Side-chain swaps in a minibinder against a Chloroflexota nucleotidyltransferase domain-containing protein

The target was a nucleotidyltransferase domain-containing protein from Chloroflexota.

Target sequence: MQKRRTQLEAKFGRAWQVAEQGAALLKSEFGAERVAVFGSLLAPNLFHHRSDVDLAVWGLPEDDYFRAVGRLQSLDGQISVDLVVVEMASPRLQKKIAHEGKLL

Starting sequence of the 76-residue minibinder: SEEEIRERLREEKKRLMSEFLELYEEAERIGMPIPDEQLREARDAIASIEDLENAVKVLRKVIRYLRRKIREKRAQ

In silico complex, binder last:
């Protein structure tokens, strides 16, 4: 029964790698000002096999949203990336990201 | 069953893809055309997602974003 826990721990590590790679990609290829991770990556006890990598981005041009989503999803076919453009997010979500997010 | 779940996810993916294309056409009709290159990149990226659950999640996020953009355009 340790096999399932070990696989989840490995997936958590890969998810963090994807978050770091995604932040670098958003900044270098799309000119993003800031990127933060939030959600279950910051709470390992809530992370599970179907958890997304939650990224918040500031300064992403609106015309690049679909392309950015595509590039992020290509990083690892087993890891889903949820991209929130902070300027377009609800005030409640913006507040959550500001309080809970970790800048990358 | 696992097969039944997988088949339902395939059906949902097809439905969401149809909805995405309808929203794309609606965007053109209301004067908010999405460049063909951008549409193609989104479709290719979604098609490259091997995990059906991930593909459905990404499609839902893209649809939600597009619906928001259309709603904002109509309010102008």
């Amino acid at each position: 029964m340790q096999k399932r826990r070990t696989q989840l721990e490995a997936k958590f590590g890969r998810a963090w790698q994807v978050a770091e790679q995604g932040a670098a990609l958003l900044k270098s290829e799309f000119g993003a000002e800031r990127v933060a991770v939030f959600g279950s990556l910051l709470a390992p006890n809530l992370f599970h096999h179907r958890s997304d990598v939650d990224l918040a981005v500031w300064g992403l041009p609106e015309d690049d949203y679909f392309r950015a989503v595509g590039r992020l999803q290509s990083l690892d076919g087993q890891i889903s990336v949820d991209l929130v453009v902070v300027e377009m997010a609800s005030p409640r979500l913006q507040k959550k990201i500001a309080h809970e997010g970790k800048l990358l | 069953s696992e097969e039944e779940i997988r088949e339902r996810l395939r059906e949902e993916k097809k439905r969401l893809m149809s909805e995405f294309l309808e929203l794309y056409e609606e965007a053109e009709r209301i004067g908010m055309p999405i460049p063909d290159e951008q549409l193609r990149e989104a479709r290719d990226a979604i098609a490259s997602i091997e995990d059906l659950e991930n593909a459905v999640k990404v499609l839902r996020k893209v649809i939600r974003y597009l619906r928001r953009k259309i709603r904002e355009k109509r309010a102008q």

Binding was never measured, and every structure and outcome described here came from a structure prediction model.

1. Swapping binder lysine 61 to valine, in helix 3, was predicted to be deleterious. Neither the starting binder nor this candidate could be placed on the target with confidence, so there were no reliable contacts to explain the difference. The starting design remained the parent sequence, on which the next candidate was built.

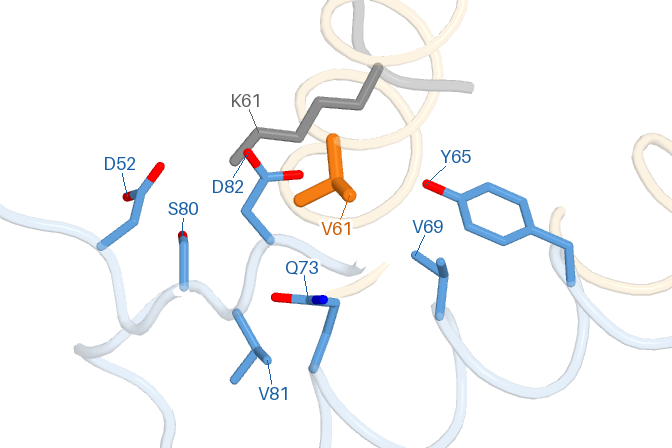
Lysine 61 to valine, with the old side chain in gray, the new one in orange and target residues, including Val69, Val81 and Asp82, in blue. Dashes in these pictures mark polar contacts in a single prediction; some don't hold up in repeat predictions, and the text doesn't count them.

2. Changing alanine 42 to valine, in helix 2, was predicted to stabilize the complex greatly. The binder now took up a defined position, with Val42 resting against Phe66 on a target helix. The larger, branched side chain probably gave the aromatic ring a nonpolar partner that alanine had been too small to supply. This candidate became the parent sequence.

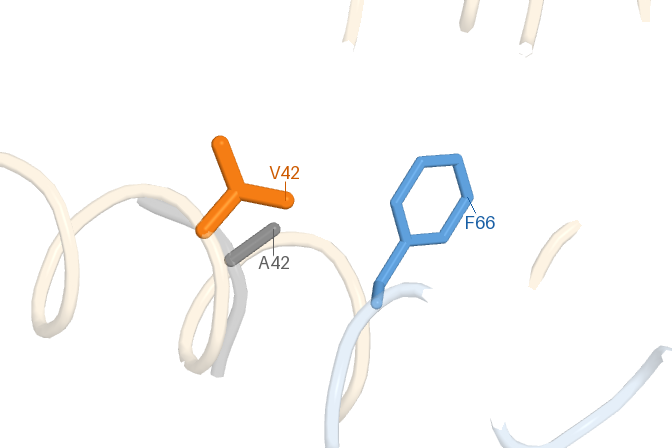
Alanine 42 to valine, shown with target Phe66.

3. The swap of serine 48 to proline, at the end of helix 2, came out behind in the prediction. Ser48 had only grazed target Gln73 and Gly77, and proline kept no consistent contact. Binder Asn54 gained a hydrogen bond to Gln73, but binder Ile34 and Ile49 lost their packing against target Phe66 and Gln73, respectively. Proline restricts the backbone and lacks an amide hydrogen, which may have disturbed the helix end. Ser48 was retained.

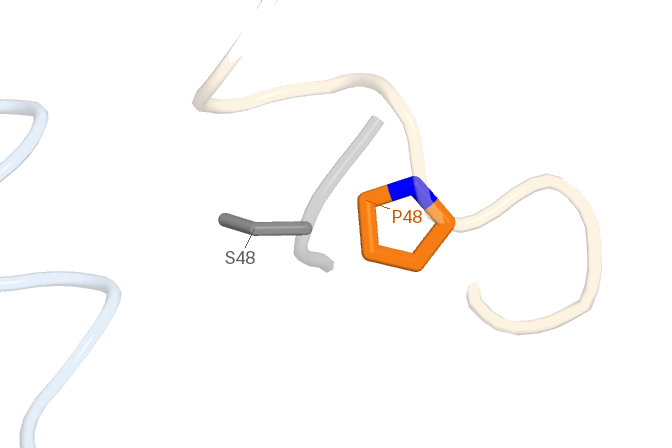
Serine 48 to proline, with the old binder overlaid on the new pose and no target residue near enough to draw.

4. Changing glutamate 41 to methionine, in helix 2, was computed to be unfavorable. Glu41 had lain against target Arg67 and hydrogen-bonded to its backbone. Methionine still touched Arg67 and also reached target Arg71, but the hydrogen bond disappeared, as did the packing of binder Glu53 against target Arg50. Added nonpolar contact apparently could not replace the polar interaction, and Glu41 stayed.

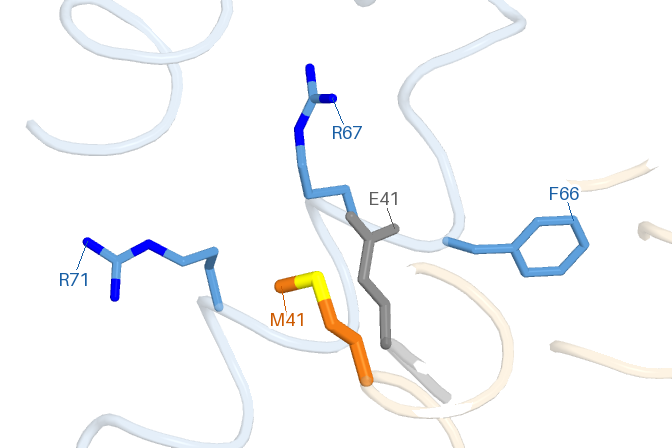
Glutamate 41 to methionine, beside target Phe66, Arg67 and Arg71.

5. A candidate combining aspartate 51 to tyrosine, in the loop before helix 3, with glutamate 53 to tyrosine, in that helix, came out far behind in the prediction. Asp51 had brushed target Gly77, while Glu53 had formed a salt bridge with target Arg50. With both tyrosines, the binder had no reliable placement. Removing negative charge near Arg50 was a plausible cause, although the swaps were not tested separately. Both were discarded.

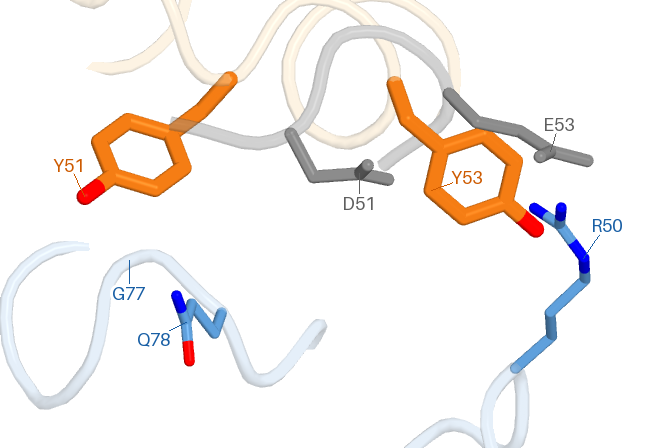
Aspartate 51 to tyrosine and glutamate 53 to tyrosine, overlaid on the earlier pose with target Arg50, Gly77 and Gln78.

6. Together, valine 42 to phenylalanine and isoleucine 49 to threonine, the latter in the loop after helix 2, were predicted to destabilize the complex. Despite its size, Phe42 made only glancing contact with target Phe66 and Val69, and Thr49 loosened the contact with target Gln73. Binder Gln38 gained contacts with target Asp64, Phe66 and Arg67, but binder Lys61 lost its salt bridge to target Asp82. Poorer packing at either swapped site could have been responsible. The parent sequence was unchanged.

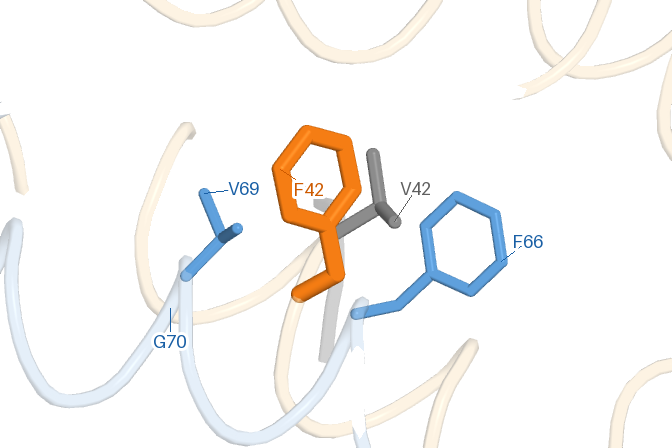
Valine 42 to phenylalanine, with target Phe66, Val69 and Gly70.

7. Pairing valine 42 to leucine with asparagine 54 to glutamine, in helix 3, was predicted to be deleterious. Leucine met target Phe66 as valine had. Glutamine preserved the contact with target Ser80 and added a hydrogen bond to the backbone of target Ile79. These contacts did not explain the result, and neither swap was kept.

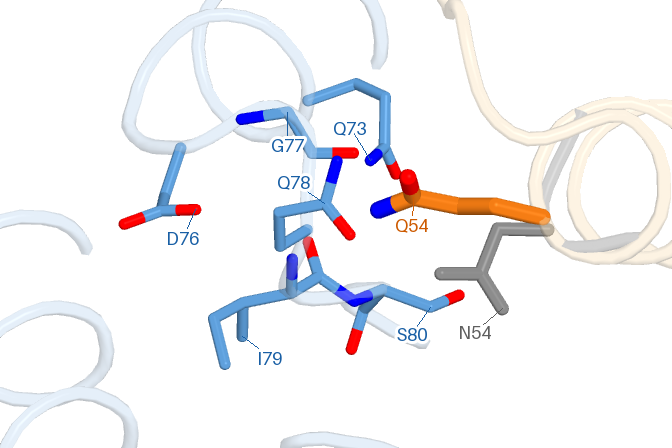
Asparagine 54 to glutamine, with target Gln73 and the stretch from Asp76 to Ser80.

8. The candidate carrying alanine 45 to serine, in helix 2, came out behind in the prediction. Ala45 had lightly touched target Gly70 and Gln73. Serine sat more firmly against Gly70, but binder Phe20, in helix 1, lost contact with target Phe66. A hydroxyl may have been awkward where the helices approached closely, since burying it without a hydrogen-bond partner is costly. Ala45 was retained.

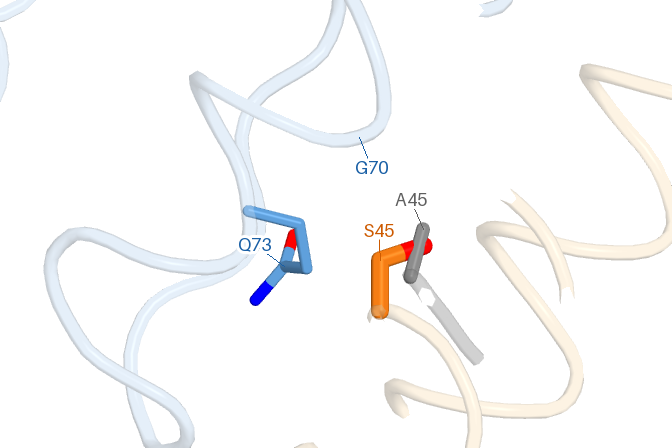
Alanine 45 to serine, shown with target Gly70 and Gln73.

9. Two swaps in helix 3, valine 58 to tyrosine and lysine 69 to arginine, were jointly computed to be favorable. Val58 had touched target Gln73, whereas tyrosine lay across target Val69 and Gly70 and hydrogen-bonded to the backbone of Phe66. Arg69 only skimmed target Glu62 and Met88, without the salt bridge that lysine had made to Glu62. Elsewhere, binder Glu41 gained a salt bridge to target Arg67, binder Asn54 moved from target Ser80 to the backbone of Gly77, and binder Ile34 left Phe66. The reach of tyrosine may have helped, but its share could not be isolated. Both swaps entered the parent sequence.

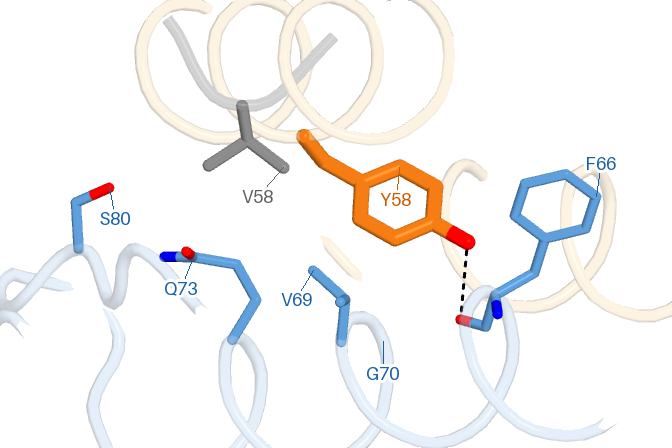
Valine 58 to tyrosine, among target Phe66, Val69, Gly70, Gln73 and Ser80.

10. Combining lysine 61 to glutamate with valine 62 to isoleucine, both in helix 3, was predicted to be beneficial. Like lysine, Glu61 contacted target Val69 and Asp82, but it exchanged a hydrogen bond to target Ser80 for bonds to Gln73 and the backbone of Leu83. Ile62 maintained the contact with target Phe66, and binder Asn54 shifted its hydrogen bond to the backbone of target Asp76. The new bonds, the larger nonpolar side chain, or both seemed to outweigh placing Glu61 near the similarly charged Asp82. Both swaps were carried forward.

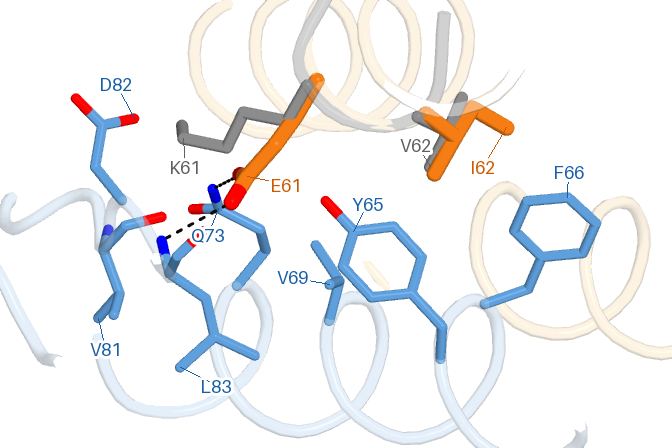
Lysine 61 to glutamate and valine 62 to isoleucine, with target residues including Phe66, Gln73, Asp82 and Leu83.

11. Swapping glutamate 53 to leucine along with asparagine 54 to histidine was predicted to destabilize the complex severely. The salt bridge from Glu53 to target Arg50 and the hydrogen bond from Asn54 to target Asp76 both vanished. Neither replacement found a lasting partner, and the binder docked differently. This suggested that the polar start of helix 3 had helped to orient it against the target loops. The candidate was dropped.

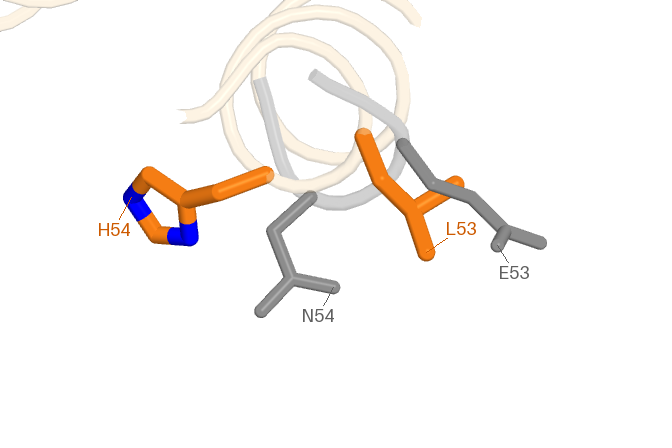
Glutamate 53 to leucine and asparagine 54 to histidine, with the old binder overlaid on the new pose and no target residue within drawing range.

12. The single swap of asparagine 54 to aspartate was computed to be highly unfavorable. Asn54 had bonded to the backbone of target Asp76, whereas the candidate could not be positioned with confidence. Aspartate has nearly the same shape, but its charged side chain cannot donate a hydrogen bond. Loss of the donor, repulsion from Asp76, or both probably mattered. Asn54 stayed.

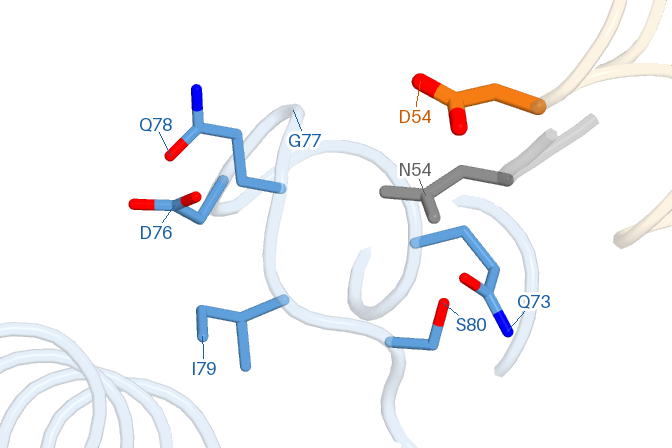
Asparagine 54 to aspartate, near target Gln73, Asp76, Gly77 and Ser80.

13. Changing glutamate 41 to tryptophan was predicted to be strongly deleterious. The indole still lay against target Arg67 but could not reproduce the salt bridge, while binder Asn54 gained a hydrogen bond to the backbone of target Gly77. As with methionine, a largely nonpolar side chain appeared to be a poor substitute for a carboxylate beside this arginine. Glu41 was again retained.

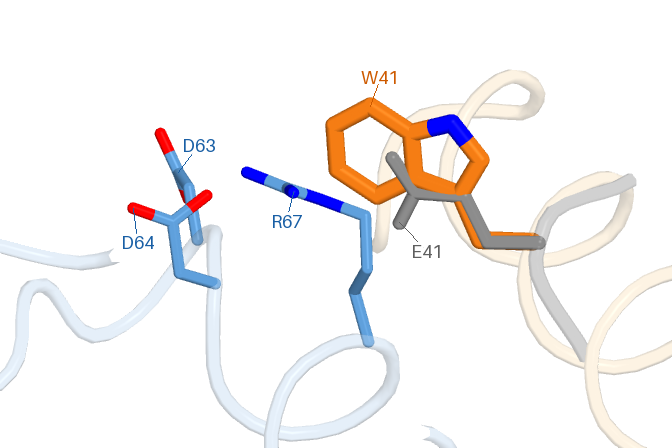
Glutamate 41 to tryptophan, with target Asp63, Asp64 and Arg67.

14. A candidate with asparagine 54 to threonine and arginine 69 to lysine came out far behind in the prediction. Thr54 touched target Gln73 instead of bonding to the Asp76 backbone, and binder Glu61 lost its hydrogen bond to Gln73. Lys69 kept the salt bridge to target Glu62 and the contact with Met88, though not the packing against Glu62. The contacts changed more around position 54, but either swap could have contributed. Neither was adopted.

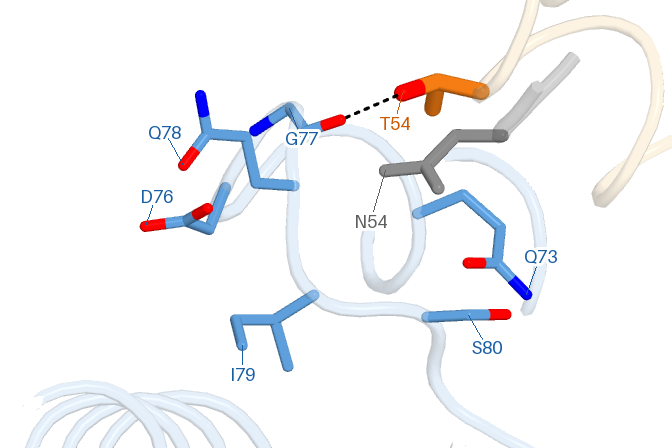
Asparagine 54 to threonine, shown with target Gln73 and Asp76 through Ser80.

15. Swapping glutamine 38 to glutamate, in helix 2, was predicted to destabilize the complex greatly. Gln38 had rested on target Phe66, and after the swap no dependable binding arrangement emerged. Because the side chains are similar in size, charge was the likely cause, with the acidic target residues Glu62 and Asp63 nearby. The parent sequence kept Gln38.

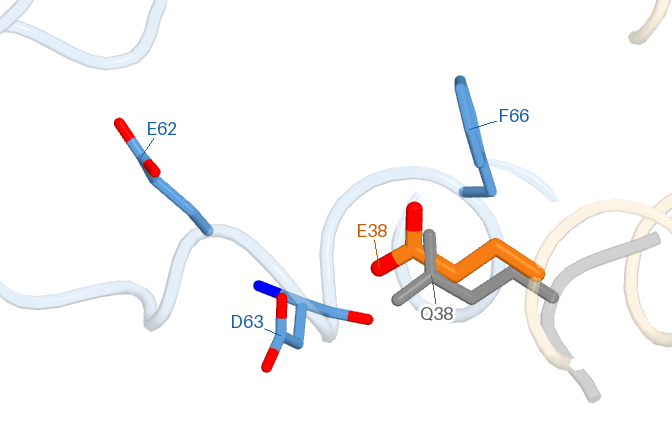
Glutamine 38 to glutamate, beside target Glu62, Asp63 and Phe66.

16. The combination of valine 42 to leucine and isoleucine 62 to asparagine was computed to be very unfavorable. Both original residues had pressed against target Phe66, and the candidate had no well-defined place on the target. A polar amide probably suited this nonpolar cluster poorly. However, Leu42 had also been part of the unfavorable candidate 7, so Asn62 could not take sole blame. Both swaps were discarded.

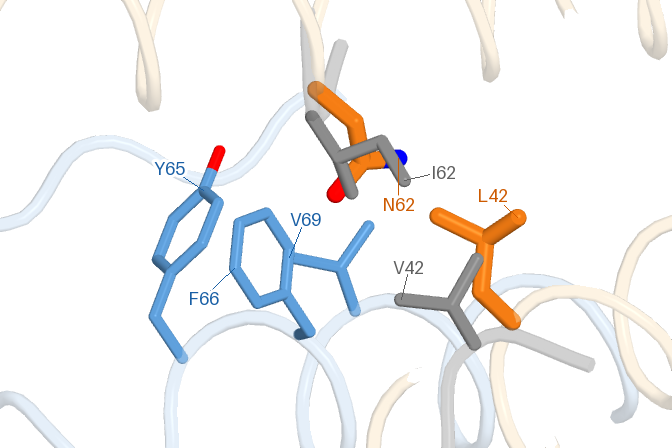
Valine 42 to leucine and isoleucine 62 to asparagine, with target Tyr65, Phe66 and Val69.

17. Changing arginine 69 to glycine was predicted to be highly deleterious. Arg69 had by now settled against target Glu62 and Met88, forming a salt bridge with the former. Glycine held neither, and the binder adopted a different pose. The missing side chain probably released an anchor, and the low helix propensity of glycine may have added to the cost. Arg69 was kept.

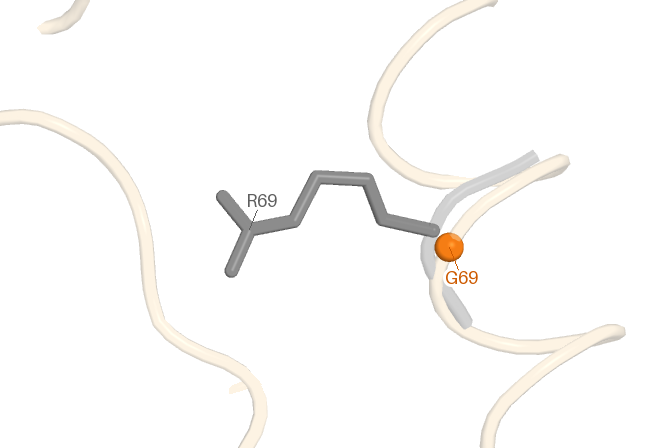
Arginine 69 to glycine, with the old binder overlaid on the new pose and no target residue close enough to show.

18. The candidate with alanine 47 to glutamate, in helix 2, and tyrosine 58 to isoleucine came out ahead in the prediction. Position 47 made no persistent target contact before or after. Ile58 gave up the tyrosine's contacts with the target helix and met Val81 and Asp82 on a target strand. The binder shifted, bringing its Ile34, Ala45 and Ile49 against target Phe66, Gln73 and Ser80, respectively, while losses included the bond from binder Asn54 to target Asp76. The smaller residue at 58 may have let the binder settle differently, although an indirect effect of Glu47 could not be excluded. Both swaps were kept.

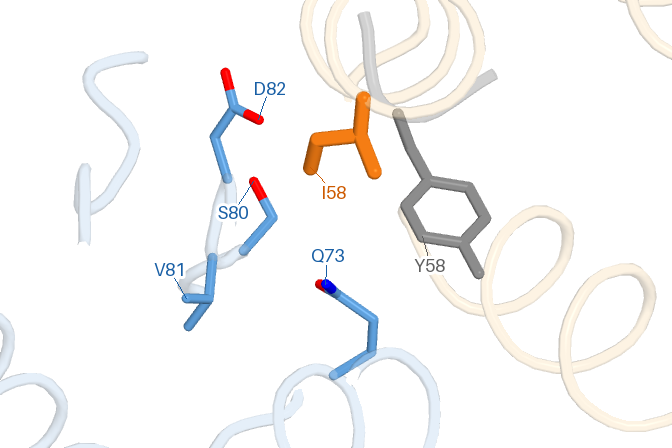
Tyrosine 58 to isoleucine, with the old binder overlaid on the new pose beside target Gln73, Ser80, Val81 and Asp82.

Candidate 18 was the best design overall, with a confidently modelled interface, and it came out far ahead of the start in the prediction. It differed from the starting binder by Val42, Glu47, Ile58, Glu61, Ile62 and Arg69.

Final sequence: SEEEIRERLREEKKRLMSEFLELYEEAERIGMPIPDEQLREVRDAIESIEDLENAVKILREIIRYLRRRIREKRAQ

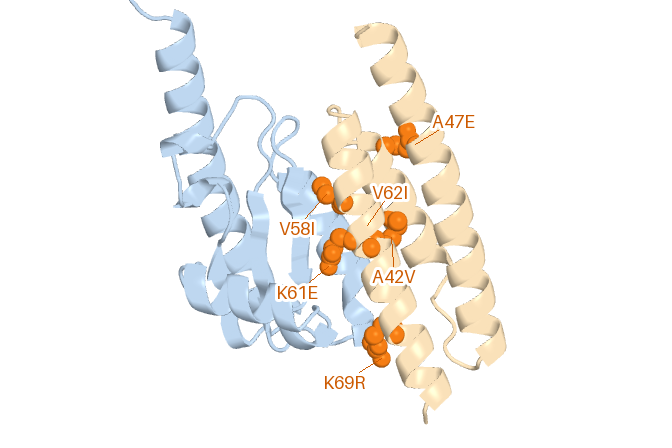
The whole final complex, with the target in pale blue, the binder in pale orange and side chains that differ from the start as orange spheres.

The predictions favored a binder that surrounded target Phe66 with nonpolar side chains, supplied here by Phe20, Ile34, Val42, Ile62 and Leu66. Valine at binder position 42 gave the only large predicted gain, while candidates with leucine or phenylalanine there, always alongside another swap, fell behind. Nearby, the predictions preferred a neutral glutamine at binder position 38, glutamate at 41 beside target Arg67, and a small alanine at 45.

Along helix 3, the favored design placed Ile58 against the target strand and binder Tyr65 against target Tyr65, Val85 and Met88. Polar contacts flanked this center. At one end, binder Asp51 paired with target Arg50, Asn54 bonded to the Arg50 backbone, and binder Lys57 formed salt bridges with target Asp52, Asp54 and Asp82. At the other, binder Arg69 paired with target Glu62, while binder Arg64 and Arg68 bonded to the backbone of target Met88. Several of these binder positions, including 57 and 65, were never varied, so their roles rested on the modelled structure alone.

The predictions argued against negative charge at binder positions 38 and 54, large nonpolar residues at 41, serine at 45, proline at 48 and glycine at 69. Evidence from paired swaps, which was less certain, also weighed against asparagine at 62 and against removing the acidic side chains at 51 and 53.